Reading the interface of a minibinder against a Thermofilum protein

The starting design is a 72-residue minibinder of four helices. It lays helix 4 across the target, while the other three helices touch the flanks of the site. The target is a methylated-DNA-[protein]-cysteine S-methyltransferase DNA binding domain-containing protein from Thermofilum.

Target sequence: MEYGCFSTKLGKLCGLVDGGKVFYLDTLDVPEYRKHPQGSFIRLLEKELTEYLDGKRQIFSFKPVVQGPYSRRRVLEEVTRIPCGKTITYKELAVSAGIRSPRLVGRILSENNILIIIPCHRVVSVKGLGGYKLGVDVKKMLLDLERSMCGDGNGR

Starting design: SVRRELLEALRKVARNGGSPEDRREAERLAAQFIAQHEKMPEEEAERMIASMTPEEKNALFIFLRSLLLRMQ

Co-folded model of the target and the binder:
């Protein structure tokens, strides 16, 4: 298990990883995790995130470890399958995850603690971007970045 | 105060890796919290957690800690 915080174009991000598995990637620094070394996998995570934010990486070598109630696992697993440069609506996500409550889907997305690797920024409303944990401006920036690097016509 | 008790138990596990007793207490409180948060029977939440591998339980604890810190 490795832990570290690093600066990115999005600000400070802190990651908790074990080999190629990511358990936490969010803005909140957790003091109790600082006992873990900041080793080669944290440096790799930082490098891949920097490459992604620079438009030079489309696929991460890290896999998210999603846990919690079944509804949360289903929703975030479906989110993880949304390709770079594509989006789906909250309604489409609810259908594909087998969840009847759009409110529950929205709550689950707001509780995502593995930012970017679980690409909840790719879930939008019918009439606009919807919300995002890091703010709508960051969501727009990530979507514009992905449309540019992951191919024309795939960014809807 | 299930939220407060769970956060304290999760901090203990995070700091020290947790004794078996500390981890069992965190699991018990996690089941109570999840049952309230997700509006499911506590017995169902207990069975869900009991079926998890140690890695899955660790990931659950990481998620719950992050969630509880943001609820403050």
């Amino acid at each position: 298990m490795e832990y570290g915080c690093f600066s990115t174009k999005l600000g400070k991000l802190c990651g908790l990883v074990d080999g190629g598995k990511v358990f936490y990637l969010d803005t909140l620094d957790v003091p109790e995790y600082r006992k873990h070394p900041q080793g080669s996998f944290i440096r790799l995570l930082e490098k891949e995130l920097t490459e992604y934010l620079d438009g030079k990486r489309q696929i991460f070598s890290f896999k998210p470890v999603v846990q919690g109630p079944y509804s949360r696992r289903r929703v975030l697993e479906e989110v993880t399958r949304i390709p770079c440069g594509k989006t789906i609506t909250y309604k489409e996500l609810a259908v594909s995850a087998g969840i009847r409550s759009p409110r529950l889907v929205g709550r689950i997305l707001s509780e995502n603690n593995i930012l970017i690797i679980i690409p909840c920024h790719r879930v939008v409303s019918v009439k606009g971007l919807g919300g995002y944990k890091l703010g709508v401006d960051v969501k727009k920036m990530l979507l514009d970045l992905e449309r540019s690097m992951c191919g024309d016509g795939n960014g809807r | 105060s299930v939220r407060r008790e769970l956060l304290e138990a999760l901090r203990k596990v995070a700091r020290n890796g947790g004794s078996p007793e500390d981890r069992r207490e965190a699991e018990r409180l996690a089941a109570q919290f999840i049952a309230q948060h997700e509006k499911m029977p506590e017995e169902e939440a207990e069975r869900m957690i009991a079926s998890m591998t140690p890695e899955e339980k660790n990931a659950l604890f990481i998620f719950l800690r992050s969630l509880l810190l943001r609820m403050q």

Every structure and outcome here is computed, and none is measured in an experiment. Each candidate is made from the best design so far, called the template, and is compared with it. Edits always name binder residues.

We begin with H37Y+L67I. H37, on helix 2, rests against target R107 and hydrogen bonds to both R107 and E111, while L67, on helix 4, touches that same E111. With the pair in place, predicted binding falls sharply. The candidate cannot be placed reliably on the target, so no new contacts can be read. Tyrosine may be too bulky here, but either edit could be responsible.

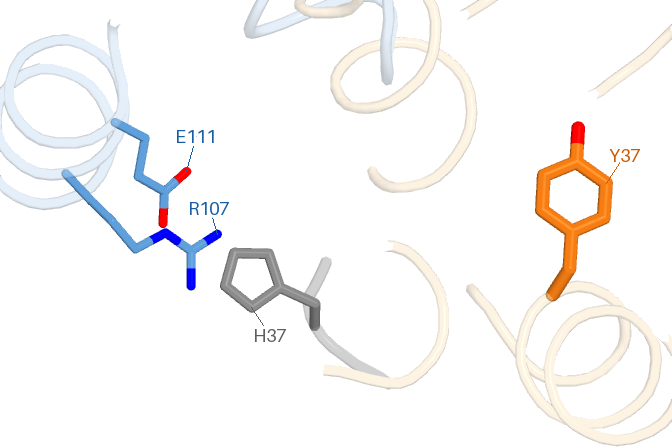
H37Y overlaid on the template's pose near target R107 and E111, with the old side chain gray, the new one orange and target residues blue. Here and below, any dashes link polar atoms that lie close in one sampled model; a bond that most other predictions lack is treated as absent in the text.

In E38D+F63W, the helix 2 glutamate starts against target P69 and in a salt bridge with R107, and the helix 4 phenylalanine against target R72 and E111. The pair is predicted to make a much tighter binder, and it becomes the template. D38 keeps the salt bridge. W63 covers target Q67, G68, P69 and R72 and hydrogen bonds to the backbone of E111. The broad indole ring and its NH donor offer a plausible reason, although the edits are not tested separately.

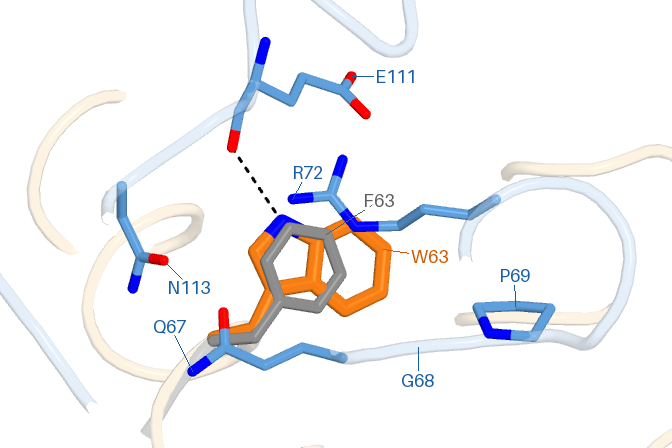
F63W among target Q67, G68, P69, R72 and E111.

E55V changes a helix 4 glutamate that pairs with target K21 and leans on F23. The edit is predicted to be neutral for binding and is not kept. Valine still touches target F23, and small gains elsewhere may offset the lost salt bridge.

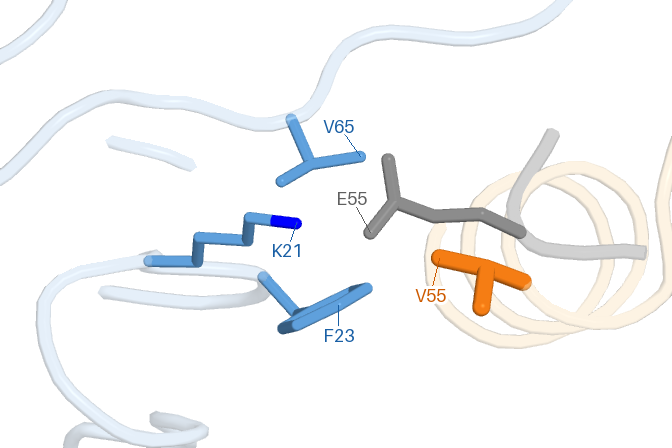
E55V beside target K21, F23 and V65.

L60G+W63F alters two helix 4 residues, the leucine against target G68 and the tryptophan spread over the same loop. With these edits, modelled binding drops steeply, and no dependable pose emerges. Phenylalanine cannot donate the indole's hydrogen bond, and glycine removes packing and tends to destabilize helices, so both may contribute.

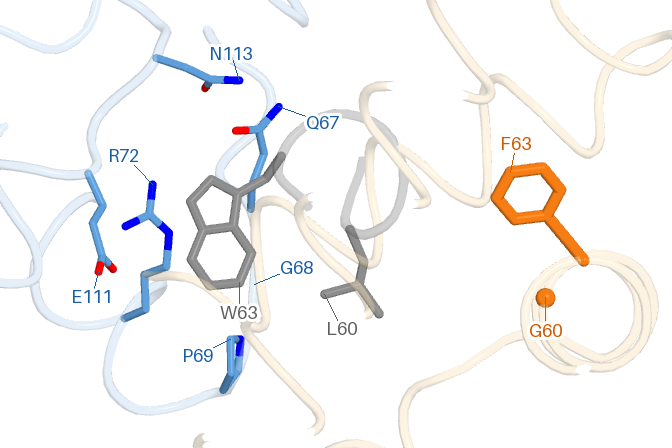
W63F and L60G overlaid on the template's pose near target Q67, G68, P69 and R72.

A59H+L67K, also on helix 4, replaces an alanine tucked against target F23 and Q67 and the leucine on target E111. The expected result is a much looser binder. H59 reaches target V65 and K67 forms a salt bridge with target E111, but binder H37 loses its bond to that glutamate, and binder E55 its bridge to target K21. The new side chains may be displacing more useful interactions.

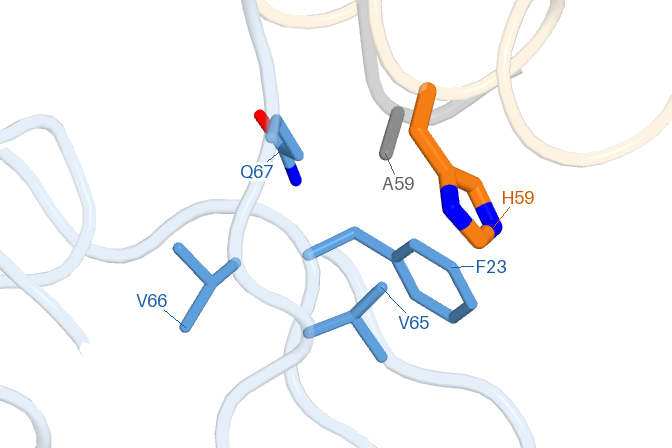
A59H beside target F23, V65, V66 and Q67.

I62V trims one carbon from a helix 4 residue seated on target L16, F23 and Y33. The edit is predicted to be detrimental to binding. Valine meets target V30 and Y33, the pose shifts, and helix 1 loses contacts with target E32 and K35. Isoleucine's reach into the hydrophobic patch probably helps position the whole binder.

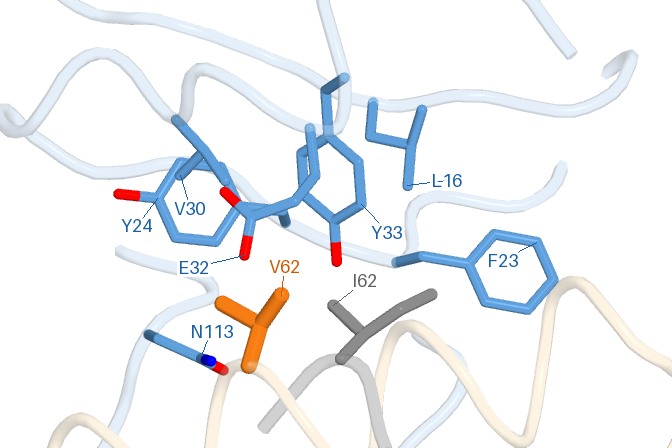
I62V among target L16, F23, Y24, V30 and Y33.

W63H changes only the tryptophan that spans the target's Q67 to P69 loop and bonds to the E111 backbone. With histidine there, computed binding falls sharply. H63 touches and hydrogen bonds to target R72 alone. A smaller ring apparently cannot replace the coverage of the indole, even when it can form a hydrogen bond.

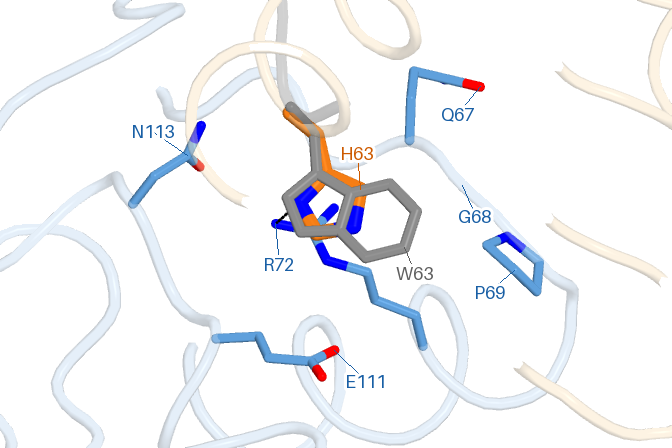
W63H among target Q67, G68, P69, R72 and E111.

H37Y+R70Y edits the histidine at target R107 and E111 together with a helix 4 arginine, which pairs with target D26, bonds to T27, touches L28 and lies near the like-charged K133. The prediction is a far looser binder, with no trustworthy pose. Both candidates containing Y37 fare badly, which casts suspicion on it without isolating it.

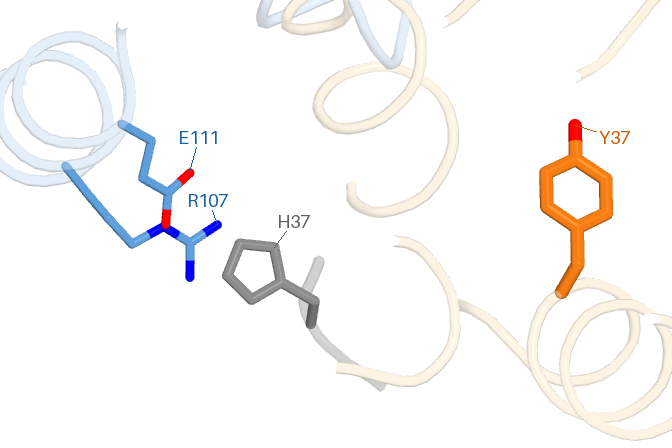
H37Y overlaid on the template's pose beside target R107 and E111.

N58D puts a charge on a helix 4 residue that only grazes target M1 and F23. It is computed to be neutral for binding, and the template stands. Aspartate finds no lasting partner, so there is probably little to lose or gain.

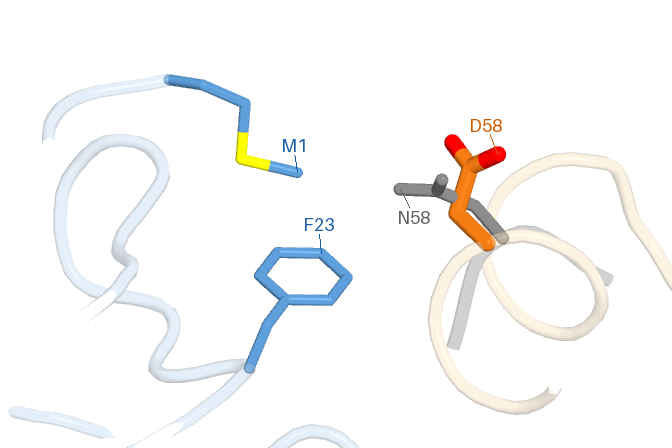
N58D near target M1 and F23.

H37K+N58V revisits that lightly engaged asparagine and the histidine bonded to target R107 and E111. With both edits in place, predicted binding rises, and both are carried forward. K37 forms a salt bridge with target E111, despite the positive R107 nearby, and V58 settles on target F23. Charge pairing, added hydrophobic contact or both could account for the gain.

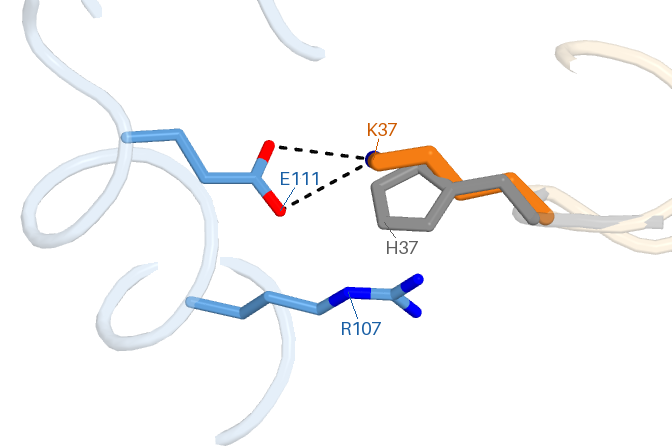
H37K beside target R107 and E111.

D38S+E56L removes two acids: D38, which in this template just brushes target P69, and E56 on helix 4, which hydrogen bonds to target Q67. The modelled binder is much looser. Serine holds no steady contact, and leucine only skims target V66 and R73. The lost bond may matter, as may the loss of negative charge near the target's arginines.

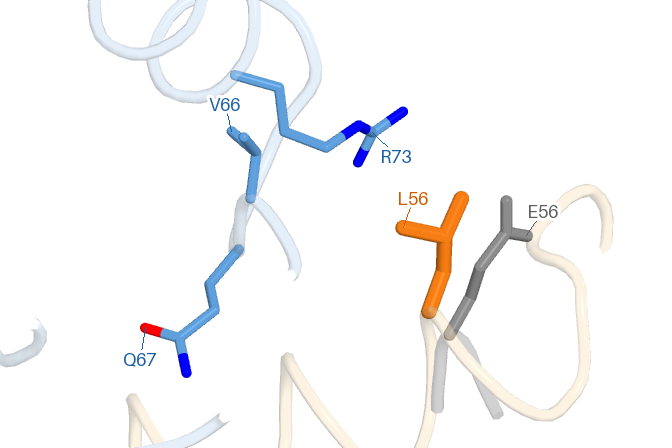
E56L near target V66, Q67 and R73.

R65F replaces a helix 4 arginine that lies against target Y33 and hydrogen bonds to it. The edit is predicted to be beneficial for binding and joins the template. F65 contacts target V30, E32 and Y33, suggesting that a ring fits this partly hydrophobic surface better than a flexible, charged chain.

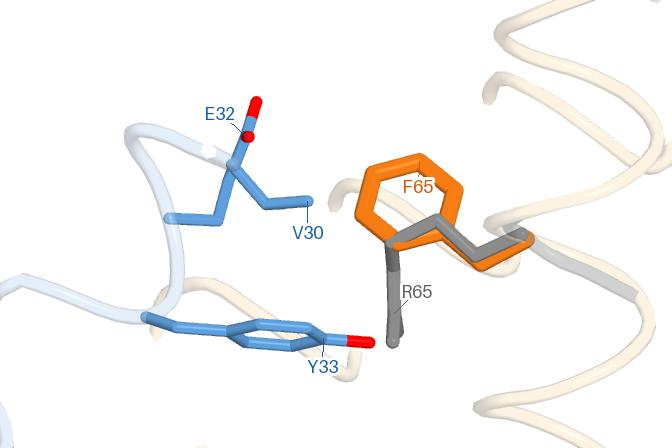
R65F beside target V30, E32 and Y33.

I62F+L69A enlarges the residue on target L16, F23 and Y24 and shrinks a helix 4 leucine on target L28 and V30. With these edits, expected binding falls. F62 trades target F23 for V30 and Y33, A69 hardly reaches target L28, and binder W63 loses its hydrogen bond. Crowding at one position and a gap at the other are both plausible causes.

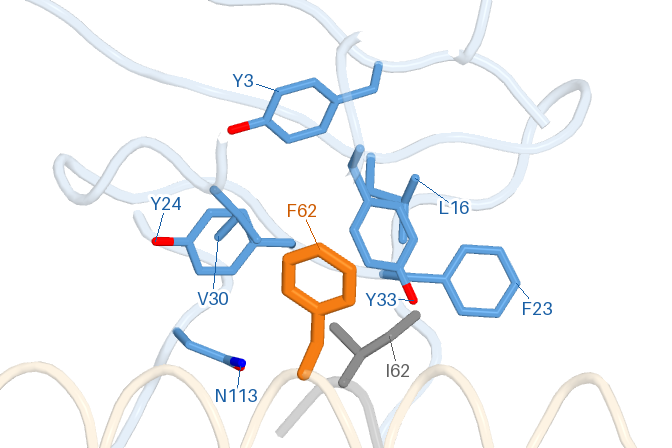
I62F among target L16, F23, Y24, V30 and Y33.

In I34T+M48R, the helix 2 isoleucine starts in faint contact with target P69, and the helix 3 methionine rests on target G68 and P69. The pair is computed to make a far looser binder. Neither new residue keeps a steady contact, the pose moves, and binder R11 and A14 leave target E32. The glycine and proline of that target loop probably favor a nonpolar cover here.

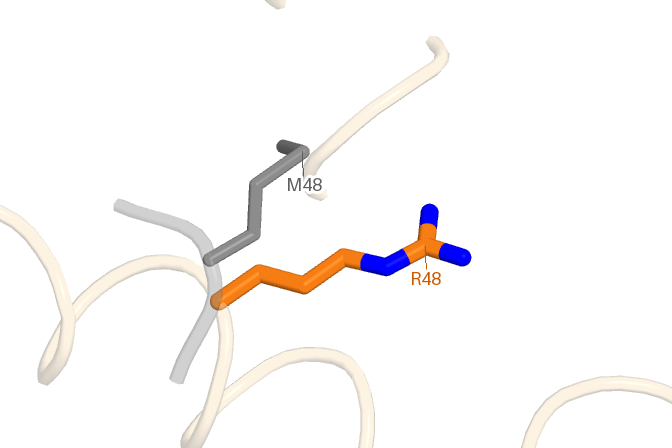
M48R, with the old binder overlaid on the new pose.

D38E+F65Y lengthens the acid now resting on target P69 and adds a hydroxyl to the ring on target V30, E32 and Y33. The pair is predicted to be neutral for binding and is not adopted. E38 forms a salt bridge with target R107, while Y65 hydrogen bonds to target E32 but leaves Y33. Both positions may accept close relatives, unless opposing effects cancel.

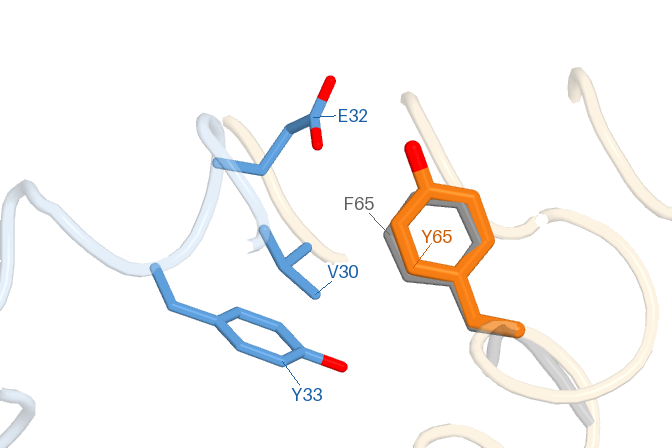
F65Y beside target V30, E32 and Y33.

A59I+W63E changes the alanine against target F23, V65 and Q67 and the tryptophan against target G68, P69, R72 and N113. With the pair in place, modelled binding falls. I59 adds target V66, and E63 pairs with target R72 and bonds to the Q67 backbone. These gains seem not to repay the loss of the indole, though the bulkier I59 may share the blame.

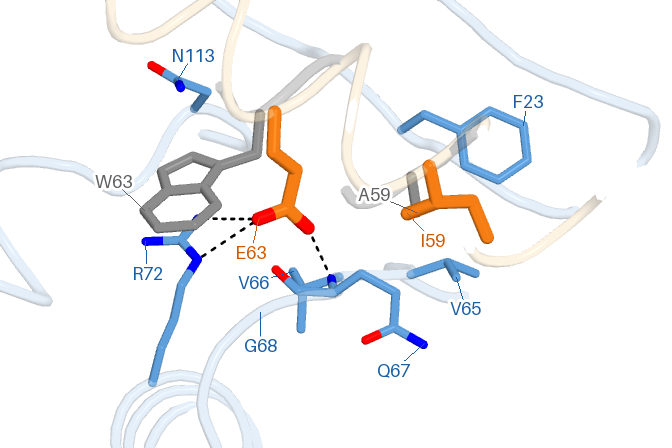
W63E and A59I near target F23, V65, V66, Q67 and R72.

R15D reverses the charge of a helix 1 arginine that has a salt bridge to target E32 and a backbone hydrogen bond with K35. The predicted binder is neither tighter nor looser, so R15 stays. Aspartate still touches target E32 and keeps the backbone bond, suggesting that this salt bridge contributes little.

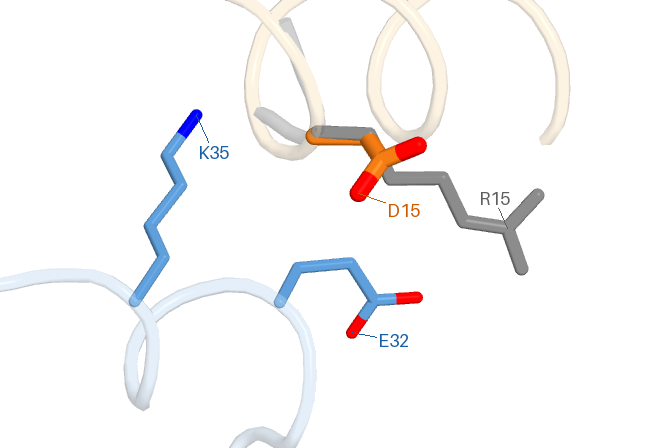
R15D beside target E32 and K35.

R70N shortens the arginine that pairs with target D26, touches L28 and sits close to K133. The edit is expected to be neutral for binding and is left out. Asparagine only brushes target L28 and K133. Losing an attraction and a repulsion together may roughly balance.

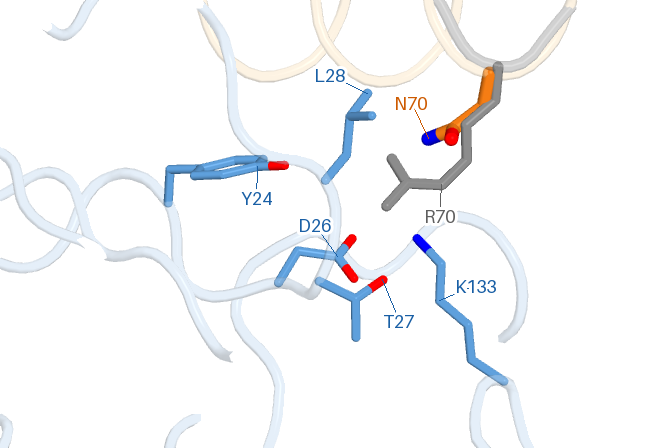
R70N near target D26, T27, L28 and K133.

K37V+A59L replaces the lysine paired with target E111 and the alanine against target F23, V65 and Q67. With these edits, predicted binding drops steeply, and the pose is too uncertain to read. Valine cannot form the salt bridge and leucine may crowd a close fit, but their shares are unknown.

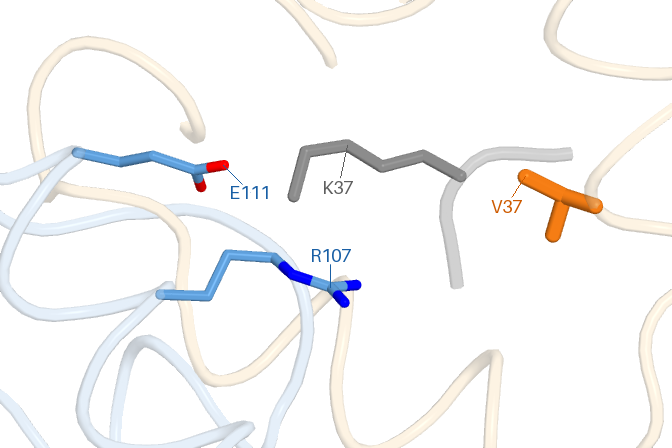
K37V overlaid on the template's pose beside target R107 and E111.

The best design overall carries H37K+E38D+N58V+F63W+R65F. It has a confidently modelled interface and is predicted to bind far better than the start.

Its sequence: SVRRELLEALRKVARNGGSPEDRREAERLAAQFIAQKDKMPEEEAERMIASMTPEEKVALFIWLFSLLLRMQ

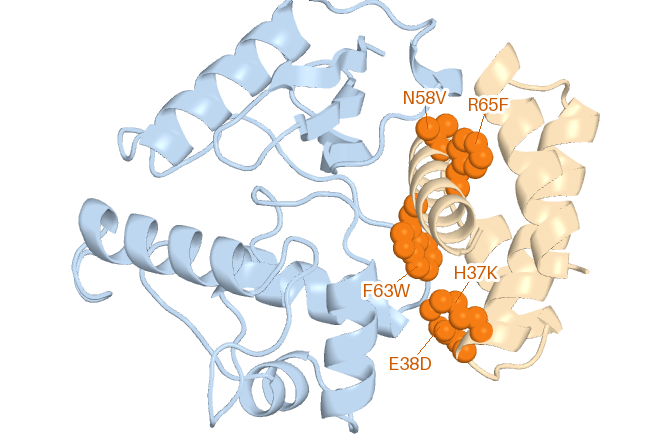
The whole final complex, with the target pale blue, the binder pale orange and side chains that differ from the start as orange spheres.

Against this target, the predictions favor a closely fitted, largely hydrophobic face on binder helix 4. Position 63 wants tryptophan, which covers the target's G68 and P69 and bonds to the E111 backbone, and every candidate that replaces it does worse. Position 62 favors isoleucine on target L16, F23 and Y24, and position 65 an aromatic ring beside target V30 and Y33.

Evidence from paired edits is less direct. It favors binder lysine at 37 facing target E111, an acid at 38, methionine at 48, valine at 58, a small alanine at 59, and keeping binder E56, L60, L67 and L69. The salt bridges from binder positions 15, 55 and 70 each appear dispensable when removed singly. The predictions argue against shrinking the side chains at 62 or 63 and, more tentatively, against tyrosine or valine at 37, added bulk at 59 or 62, glycine within helix 4, and polar replacements for I34 and M48.